Minibinder design against YuxK from Roseibium

The binder covered a largely helical surface of the putative DCC family thiol-disulfide oxidoreductase YuxK, where aromatic and aliphatic side chains were flanked by arginines. All structures and binding outcomes here were computed, not measured.

Target sequence: MITVFYDGKCGLCSREINYFKNRQPLKSIAWCDIARDPSVLSQRNILQSEALMFMRVEDETGKVHSRVDAFIVMWGQFRGWRMLARFLSLPGVHALANTAYGYFARRRFEGYGHCKVAAENDGVTVPDLLRKNK

Starting binder sequence: PRELIKRLIRFLRRMIRRTRRRIRRLERRLRRVRRRRRGGSRREEREERRLEERIEFARDFADLFKFMVAYLEFALAQD

The two are predicted to dock like this:
């Protein structure tokens, strides 16, 4: 079973997650809205603000992936999207995608109040979150 | 970066339109194959399945482009 930790209060993020929820995955996926119920994150030593900044996906082995690697794992569960996941895995493409993702993840995080509250509650700043999740 | 993002959105919207036109052409071809089907030959069934797969893949590309536009528009709204 794959576990996807997503921001259910982010309309942008929810749109993508709802799209995939309506499709049949190759492996079972547990969809966890960590914006509403962050308690599942403490078992994995992940702060709510960290999971709001960069999406997290736990694979079958229990390894937690972040940034582009999380998308590669999730997209790899959907037949047509597997090809896109393979493209993202190419070294040059992977690096560029992670840089682009970091920029847009920061812009998204700064655009939602619940993300700012989570950062305050965790005692971290946006630069801290960008550094911690290298 | 604001002007670059606007140019990228325009490009992606053009790609979405082109992909949708391609999907319509493939759908018309699929309807023709389905109407001409007599006897249900393996060759005709394989062509139908191949067209269906190409349409599904093209729809996935269009959906990716839509997500990219949505993220880019959100980034512009932050400024």

The binder's second helix made most of the starting contacts. Its middle lay against the target's Tyr19, Trp81 and Leu84, and its far end against Leu12, Phe104 and Arg107. Each round mutated the current lead and was compared with it.

1. I5F changed an isoleucine in the binder's first helix that grazed the target's Tyr103. With it, the predicted complex was tighter. Phe5 packed against both Tyr103 and Phe104, probably because its larger ring reached further toward this aromatic pair. The variant became the current lead.

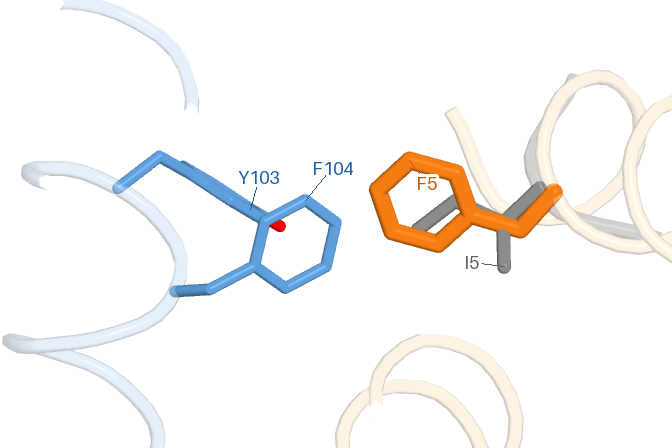
I5F beside the target's Tyr103 and Phe104, with the old side chain gray, the new one orange and target residues blue. Each close-up shows one of several predicted models, with close polar atoms joined by dashes; a bond that most other predictions lack is treated as absent in the text.

2. A75G removed a methyl group from an alanine that touched the target's Phe104 and made a backbone hydrogen bond to Arg107. Predicted binding went down. Gly75 only brushed Arg107, and several contacts elsewhere disappeared. Glycine likely cost both packing and helix stability, and the lead was kept.

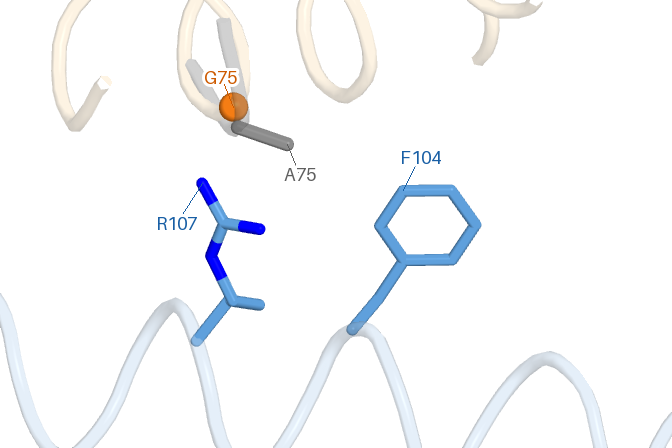
A75G with the target's Phe104 and Arg107.

3. F57H altered a second-helix ring resting on the target's Met83. The prediction was a probable impairment, so the lead stayed. His57 merely skimmed Gly80, and the binder's Phe61 lost the target's Leu84. A smaller, more polar ring may have suited this greasy patch poorly.

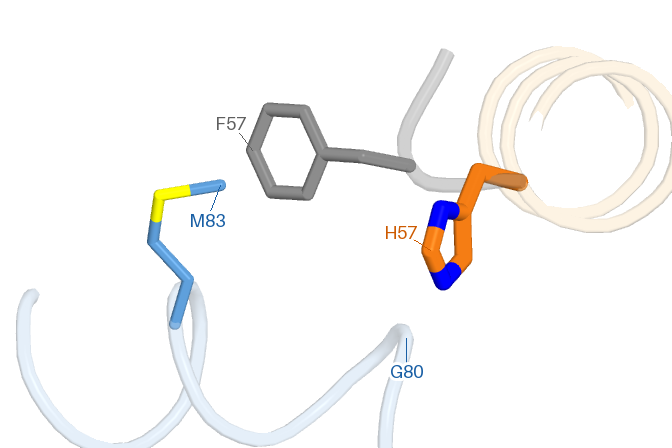
F57H with the target's Gly80 and Met83.

4. F61I and F67G replaced phenylalanines that lay, respectively, against the target's Leu84 and against its Glu16, Tyr19 and Trp81. The binder was predicted to bind far worse, and both were dropped. No reliable bound arrangement emerged. Removing the central ring at 67 plausibly left a hole, though neither mutation was tested alone.

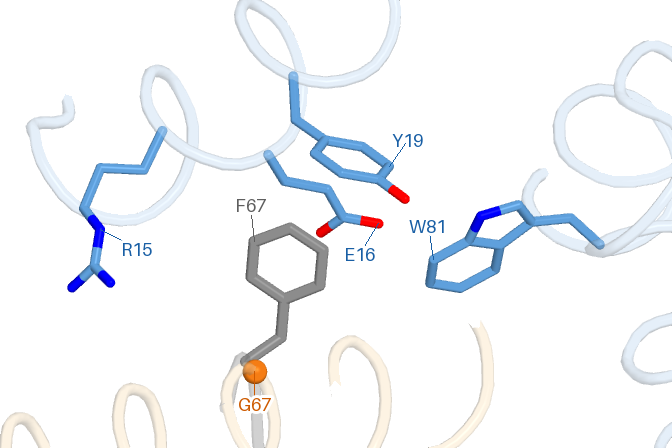
F67G laid onto the earlier design's pose, with the target's Arg15, Glu16, Tyr19 and Trp81.

5. E53P changed a glutamate paired with the target's Arg79, while F67Y added a hydroxyl to the ring over Glu16, Tyr19 and Trp81. This binder was expected to stick far worse than the current lead and was discarded. Its placement was uncertain. Proline could have disrupted the helix, or the hydroxyl could have fitted badly.

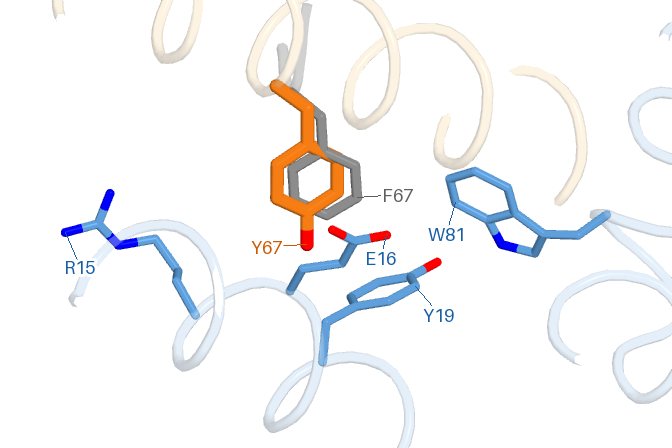
F67Y with the target's Arg15, Glu16, Tyr19 and Trp81.

6. F67M changed that same ring, and F74W enlarged one that contacted the target's Leu12, Arg108 and Tyr112. Together they made the modelled complex much weaker, and neither was kept. Without a trustworthy structure, lost aromatic packing at 67 could not be distinguished from crowding at 74.

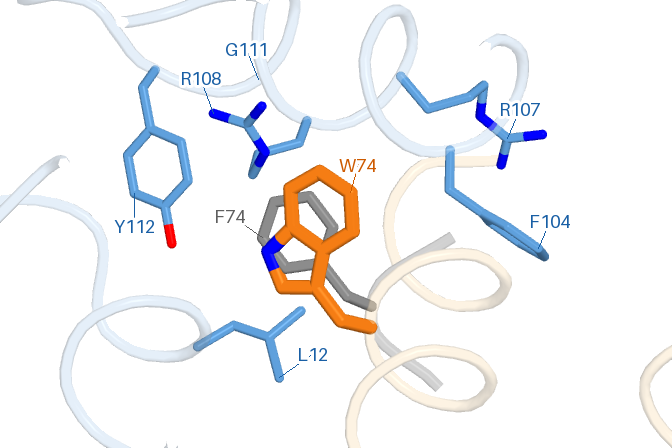
F74W with the target's Leu12, Phe104, Arg107, Arg108, Gly111 and Tyr112.

7. F61Y and L72I were conservative swaps at residues touching the target's Leu84 and Phe104, respectively. Computed binding moved downward, leaving the lead unchanged. Both contacts survived, although the binder's Glu53 lost the target's Arg79 and its Leu64 lost the target's Trp75. The contacts did not reveal which mutation was responsible.

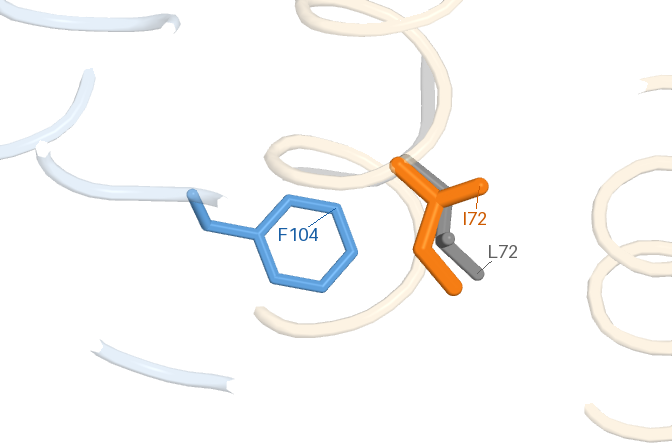
L72I with the target's Phe104.

8. D79E lengthened the binder's terminal aspartate, which formed a salt bridge with the target's Arg107. The model indicated a probable impairment, and aspartate was retained. Glu79 kept the bridge, while the binder's distant Glu53 lost its own to the target's Arg79. Nothing local explained the result.

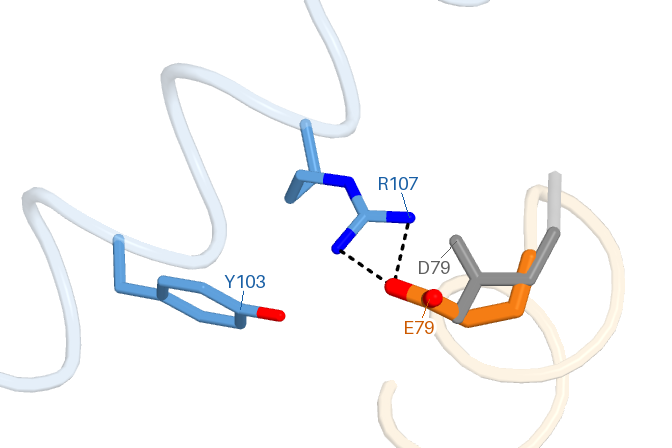
D79E with the target's Tyr103 and Arg107.

9. F5A trimmed the ring against the target's Tyr103 and Phe104, and F57W enlarged the one on Met83. The binder ended up with far worse predicted binding, and the pair was rejected. It could not be placed reliably. Alanine presumably gave up the packing gained in round 1, but tryptophan may also have contributed.

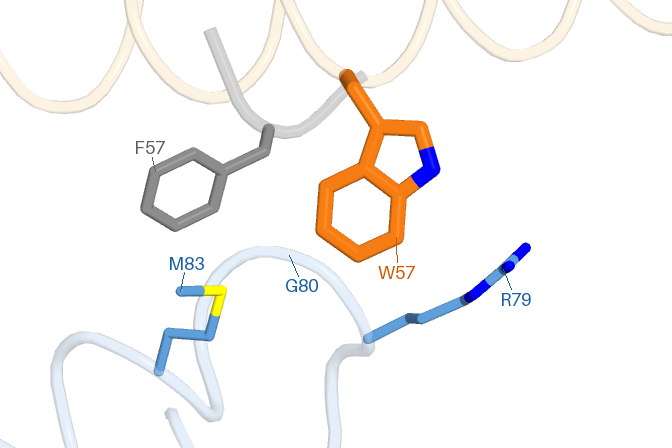
F57W with the target's Arg79, Gly80 and Met83.

10. L64F changed a second-helix leucine nestled among the target's Trp75, Trp81 and Leu84. This binder was predicted to stick better than the current lead and replaced it. Phe64 kept the same partners, and the binder's Asp60 gained a hydrogen bond to the backbone of the target's Gly80. The larger ring probably filled the tryptophan-lined site more completely.

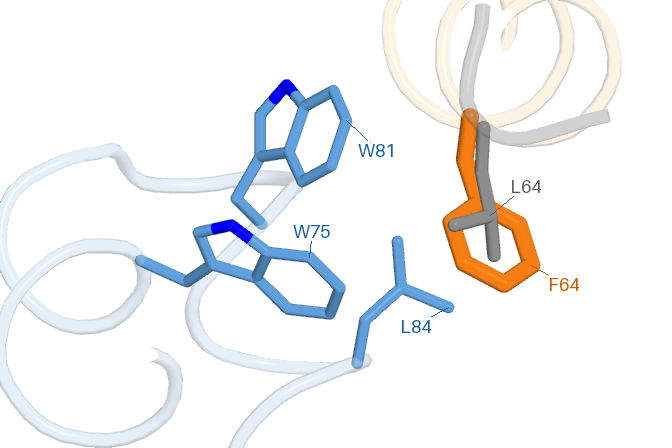
L64F with the target's Trp75, Trp81 and Leu84.

11. F5Y modified the ring on the target's Tyr103 and Phe104, while Q78E charged a glutamine that packed against and hydrogen-bonded to Arg107. The predicted complex was weaker, so neither advanced. Tyr5 barely reached Tyr103, and Glu78 kept only a backbone hydrogen bond, forming no salt bridge. Binder residues 72 and 75 also lost the target's Phe104, which shifted to 71 and 74, suggesting less favorable packing.

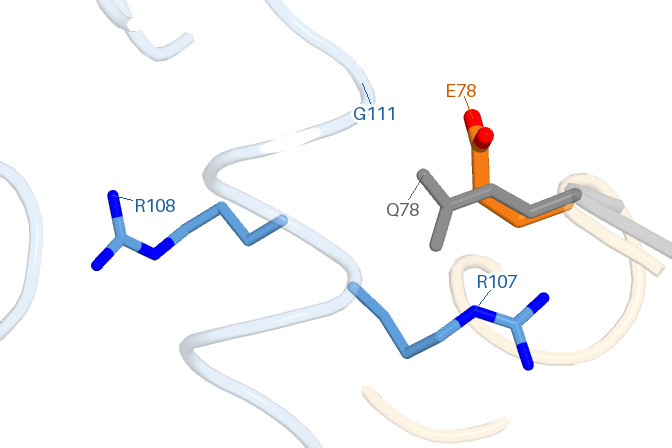
Q78E with the target's Arg107, Arg108 and Gly111.

12. D63L replaced an aspartate hydrogen-bonded to the target's Tyr19, and A70Q extended an alanine that grazed Leu12. Predicted binding fell sharply, and the lead stood. Leu63 packed on Tyr19 and Trp81 but could not hydrogen-bond, while Gln70 only brushed Leu12 and Arg15. The lost bond may have mattered, although the mutations were not separated.

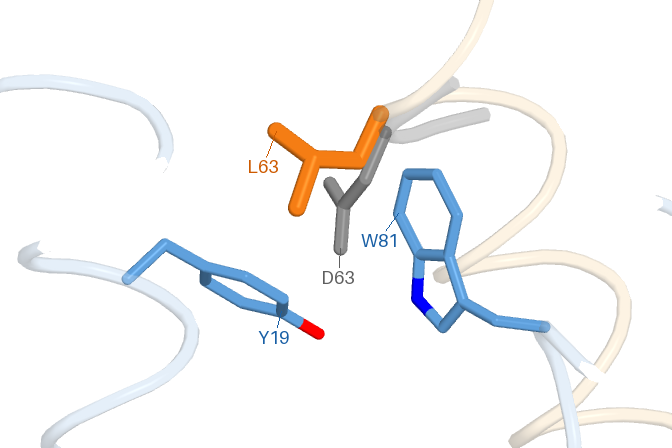
D63L with the target's Tyr19 and Trp81.

13. F57L changed the ring now lying on the target's Arg79, Gly80 and Met83. D60H replaced an aspartate that bridged to Arg23, hydrogen-bonded to the Gly80 backbone and packed on Gly80 and Trp81. The prediction was a large impairment, and both were set aside. Leu57 scarcely touched Gly80, while His60 kept its packing but traded the polar contacts for a hydrogen bond to Tyr19. Lost coverage at 57 or added bulk at 60 could have been responsible.

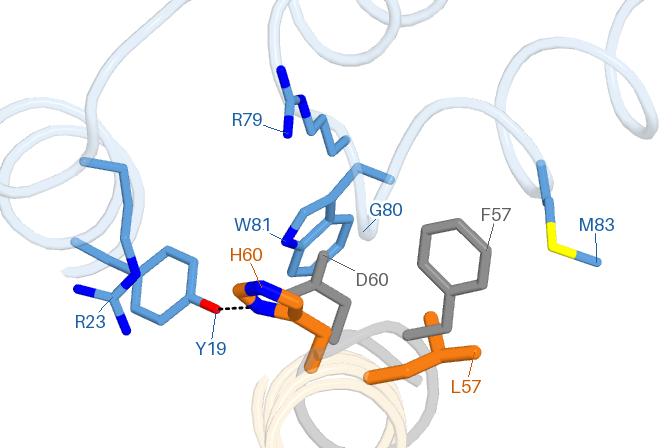
D60H and F57L with the target's Tyr19, Arg23, Arg79, Gly80, Trp81 and Met83.

14. D60A shortened that same aspartate, and A75M extended the alanine beside the target's Phe104 and Arg107. The binder came out with better predicted binding and became the current lead. Ala60 still packed on Gly80 and Trp81 without the polar contacts, and Met75 added packing against Arg107. Nearby, the binder's Phe57 took over the target's Leu84 from Phe61. Improved nonpolar fit was a plausible cause, but neither mutation could be credited individually.

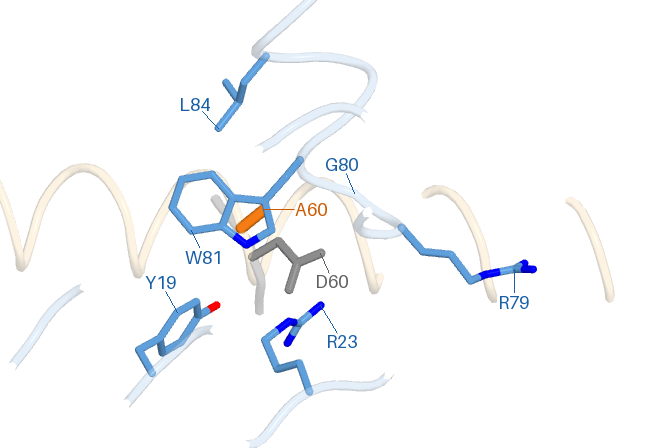
D60A with the target's Tyr19, Arg23, Arg79, Gly80, Trp81 and Leu84.

15. L72K put a charge in place of a leucine on the target's Phe104. The variant was expected to stick worse than the current lead and was dropped. Lys72 hardly touched Phe104, and the binder's Tyr71 lost the target's Arg108. Lysine was probably a poor match for an aromatic patch bordered by arginines.

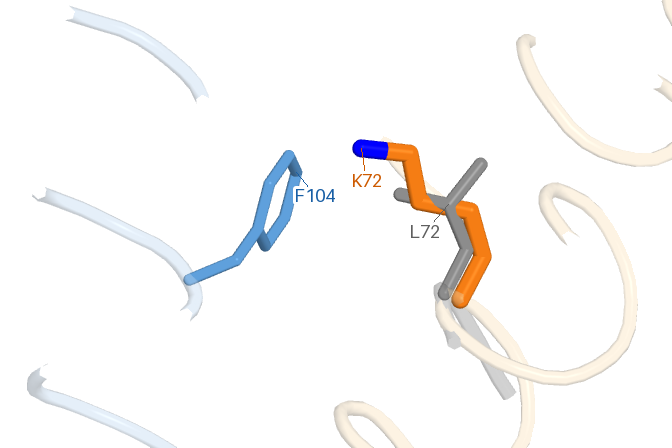
L72K with the target's Phe104.

16. Y71Q replaced a tyrosine that packed on the target's Leu12, Phe104 and Arg108 and hydrogen-bonded to Arg108 and the Phe104 backbone. The modelled complex was about as tight as before, and the lead remained. Gln71 kept only the Leu12 and Phe104 packing. The binder's Phe74 picked up the target's Arg108 and its Phe67 reached Phe20, perhaps compensating.

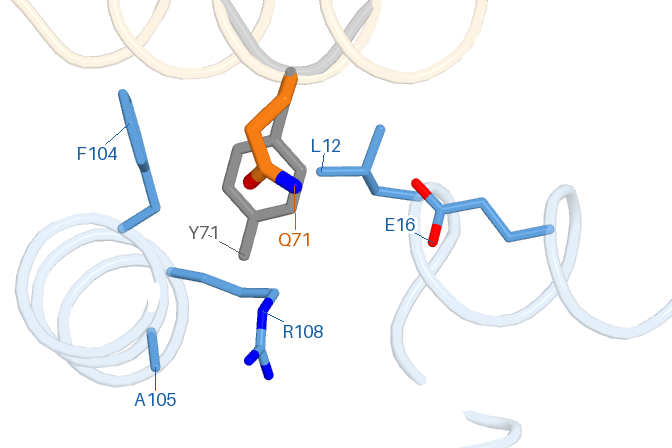
Y71Q with the target's Leu12, Glu16, Phe104, Ala105 and Arg108.

17. F67L changed the ring spanning the target's Glu16, Tyr19 and Trp81. Predicted binding declined, and phenylalanine was kept. Leu67 touched only Glu16, suggesting that the broad ring was needed to reach both aromatic partners.

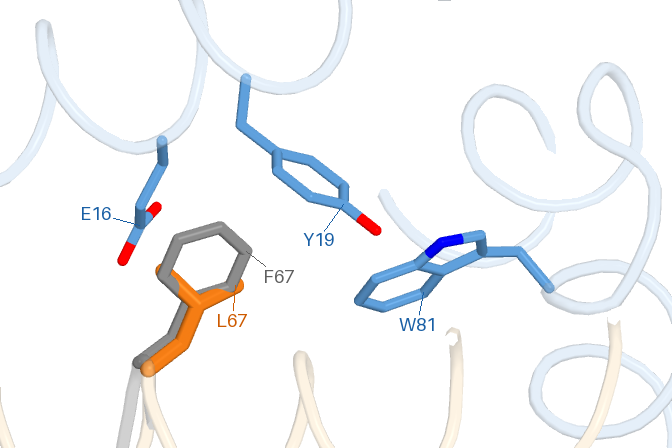
F67L with the target's Glu16, Tyr19 and Trp81.

The best design came from round 14 and carried I5F, D60A, L64F and A75M. Its interface was modelled with confidence, and its predicted binding was far better than that of the starting design.

Final binder sequence: PRELFKRLIRFLRRMIRRTRRRIRRLERRLRRVRRRRRGGSRREEREERRLEERIEFARAFADFFKFMVAYLEFMLAQD

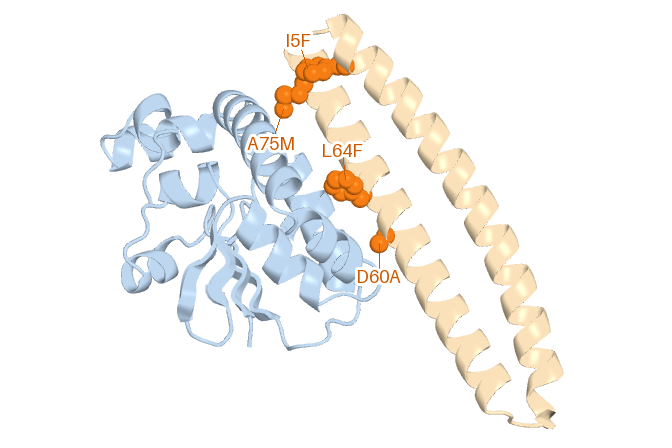
The final complex, with the target pale blue, the binder pale orange and side chains that differ from the start as orange spheres.

The predictions favored phenylalanines against this target's aromatic and greasy patches: binder position 5 by Tyr103, 57 by Met83, 64 between Trp75 and Trp81, and 67 across Tyr19 and Trp81. Near the target's Phe104 and Arg107, they favored leucine at 72 and aspartate over glutamate at 79. Alanine at 60 and methionine at 75 were supported only as a pair. The binder's Asp63, Phe74 and Gln78 also held interface contacts but were never changed alone, while position 71 tolerated glutamine. The predictions argued against smaller side chains at 57 and 67, lysine at 72 and glycine at 75.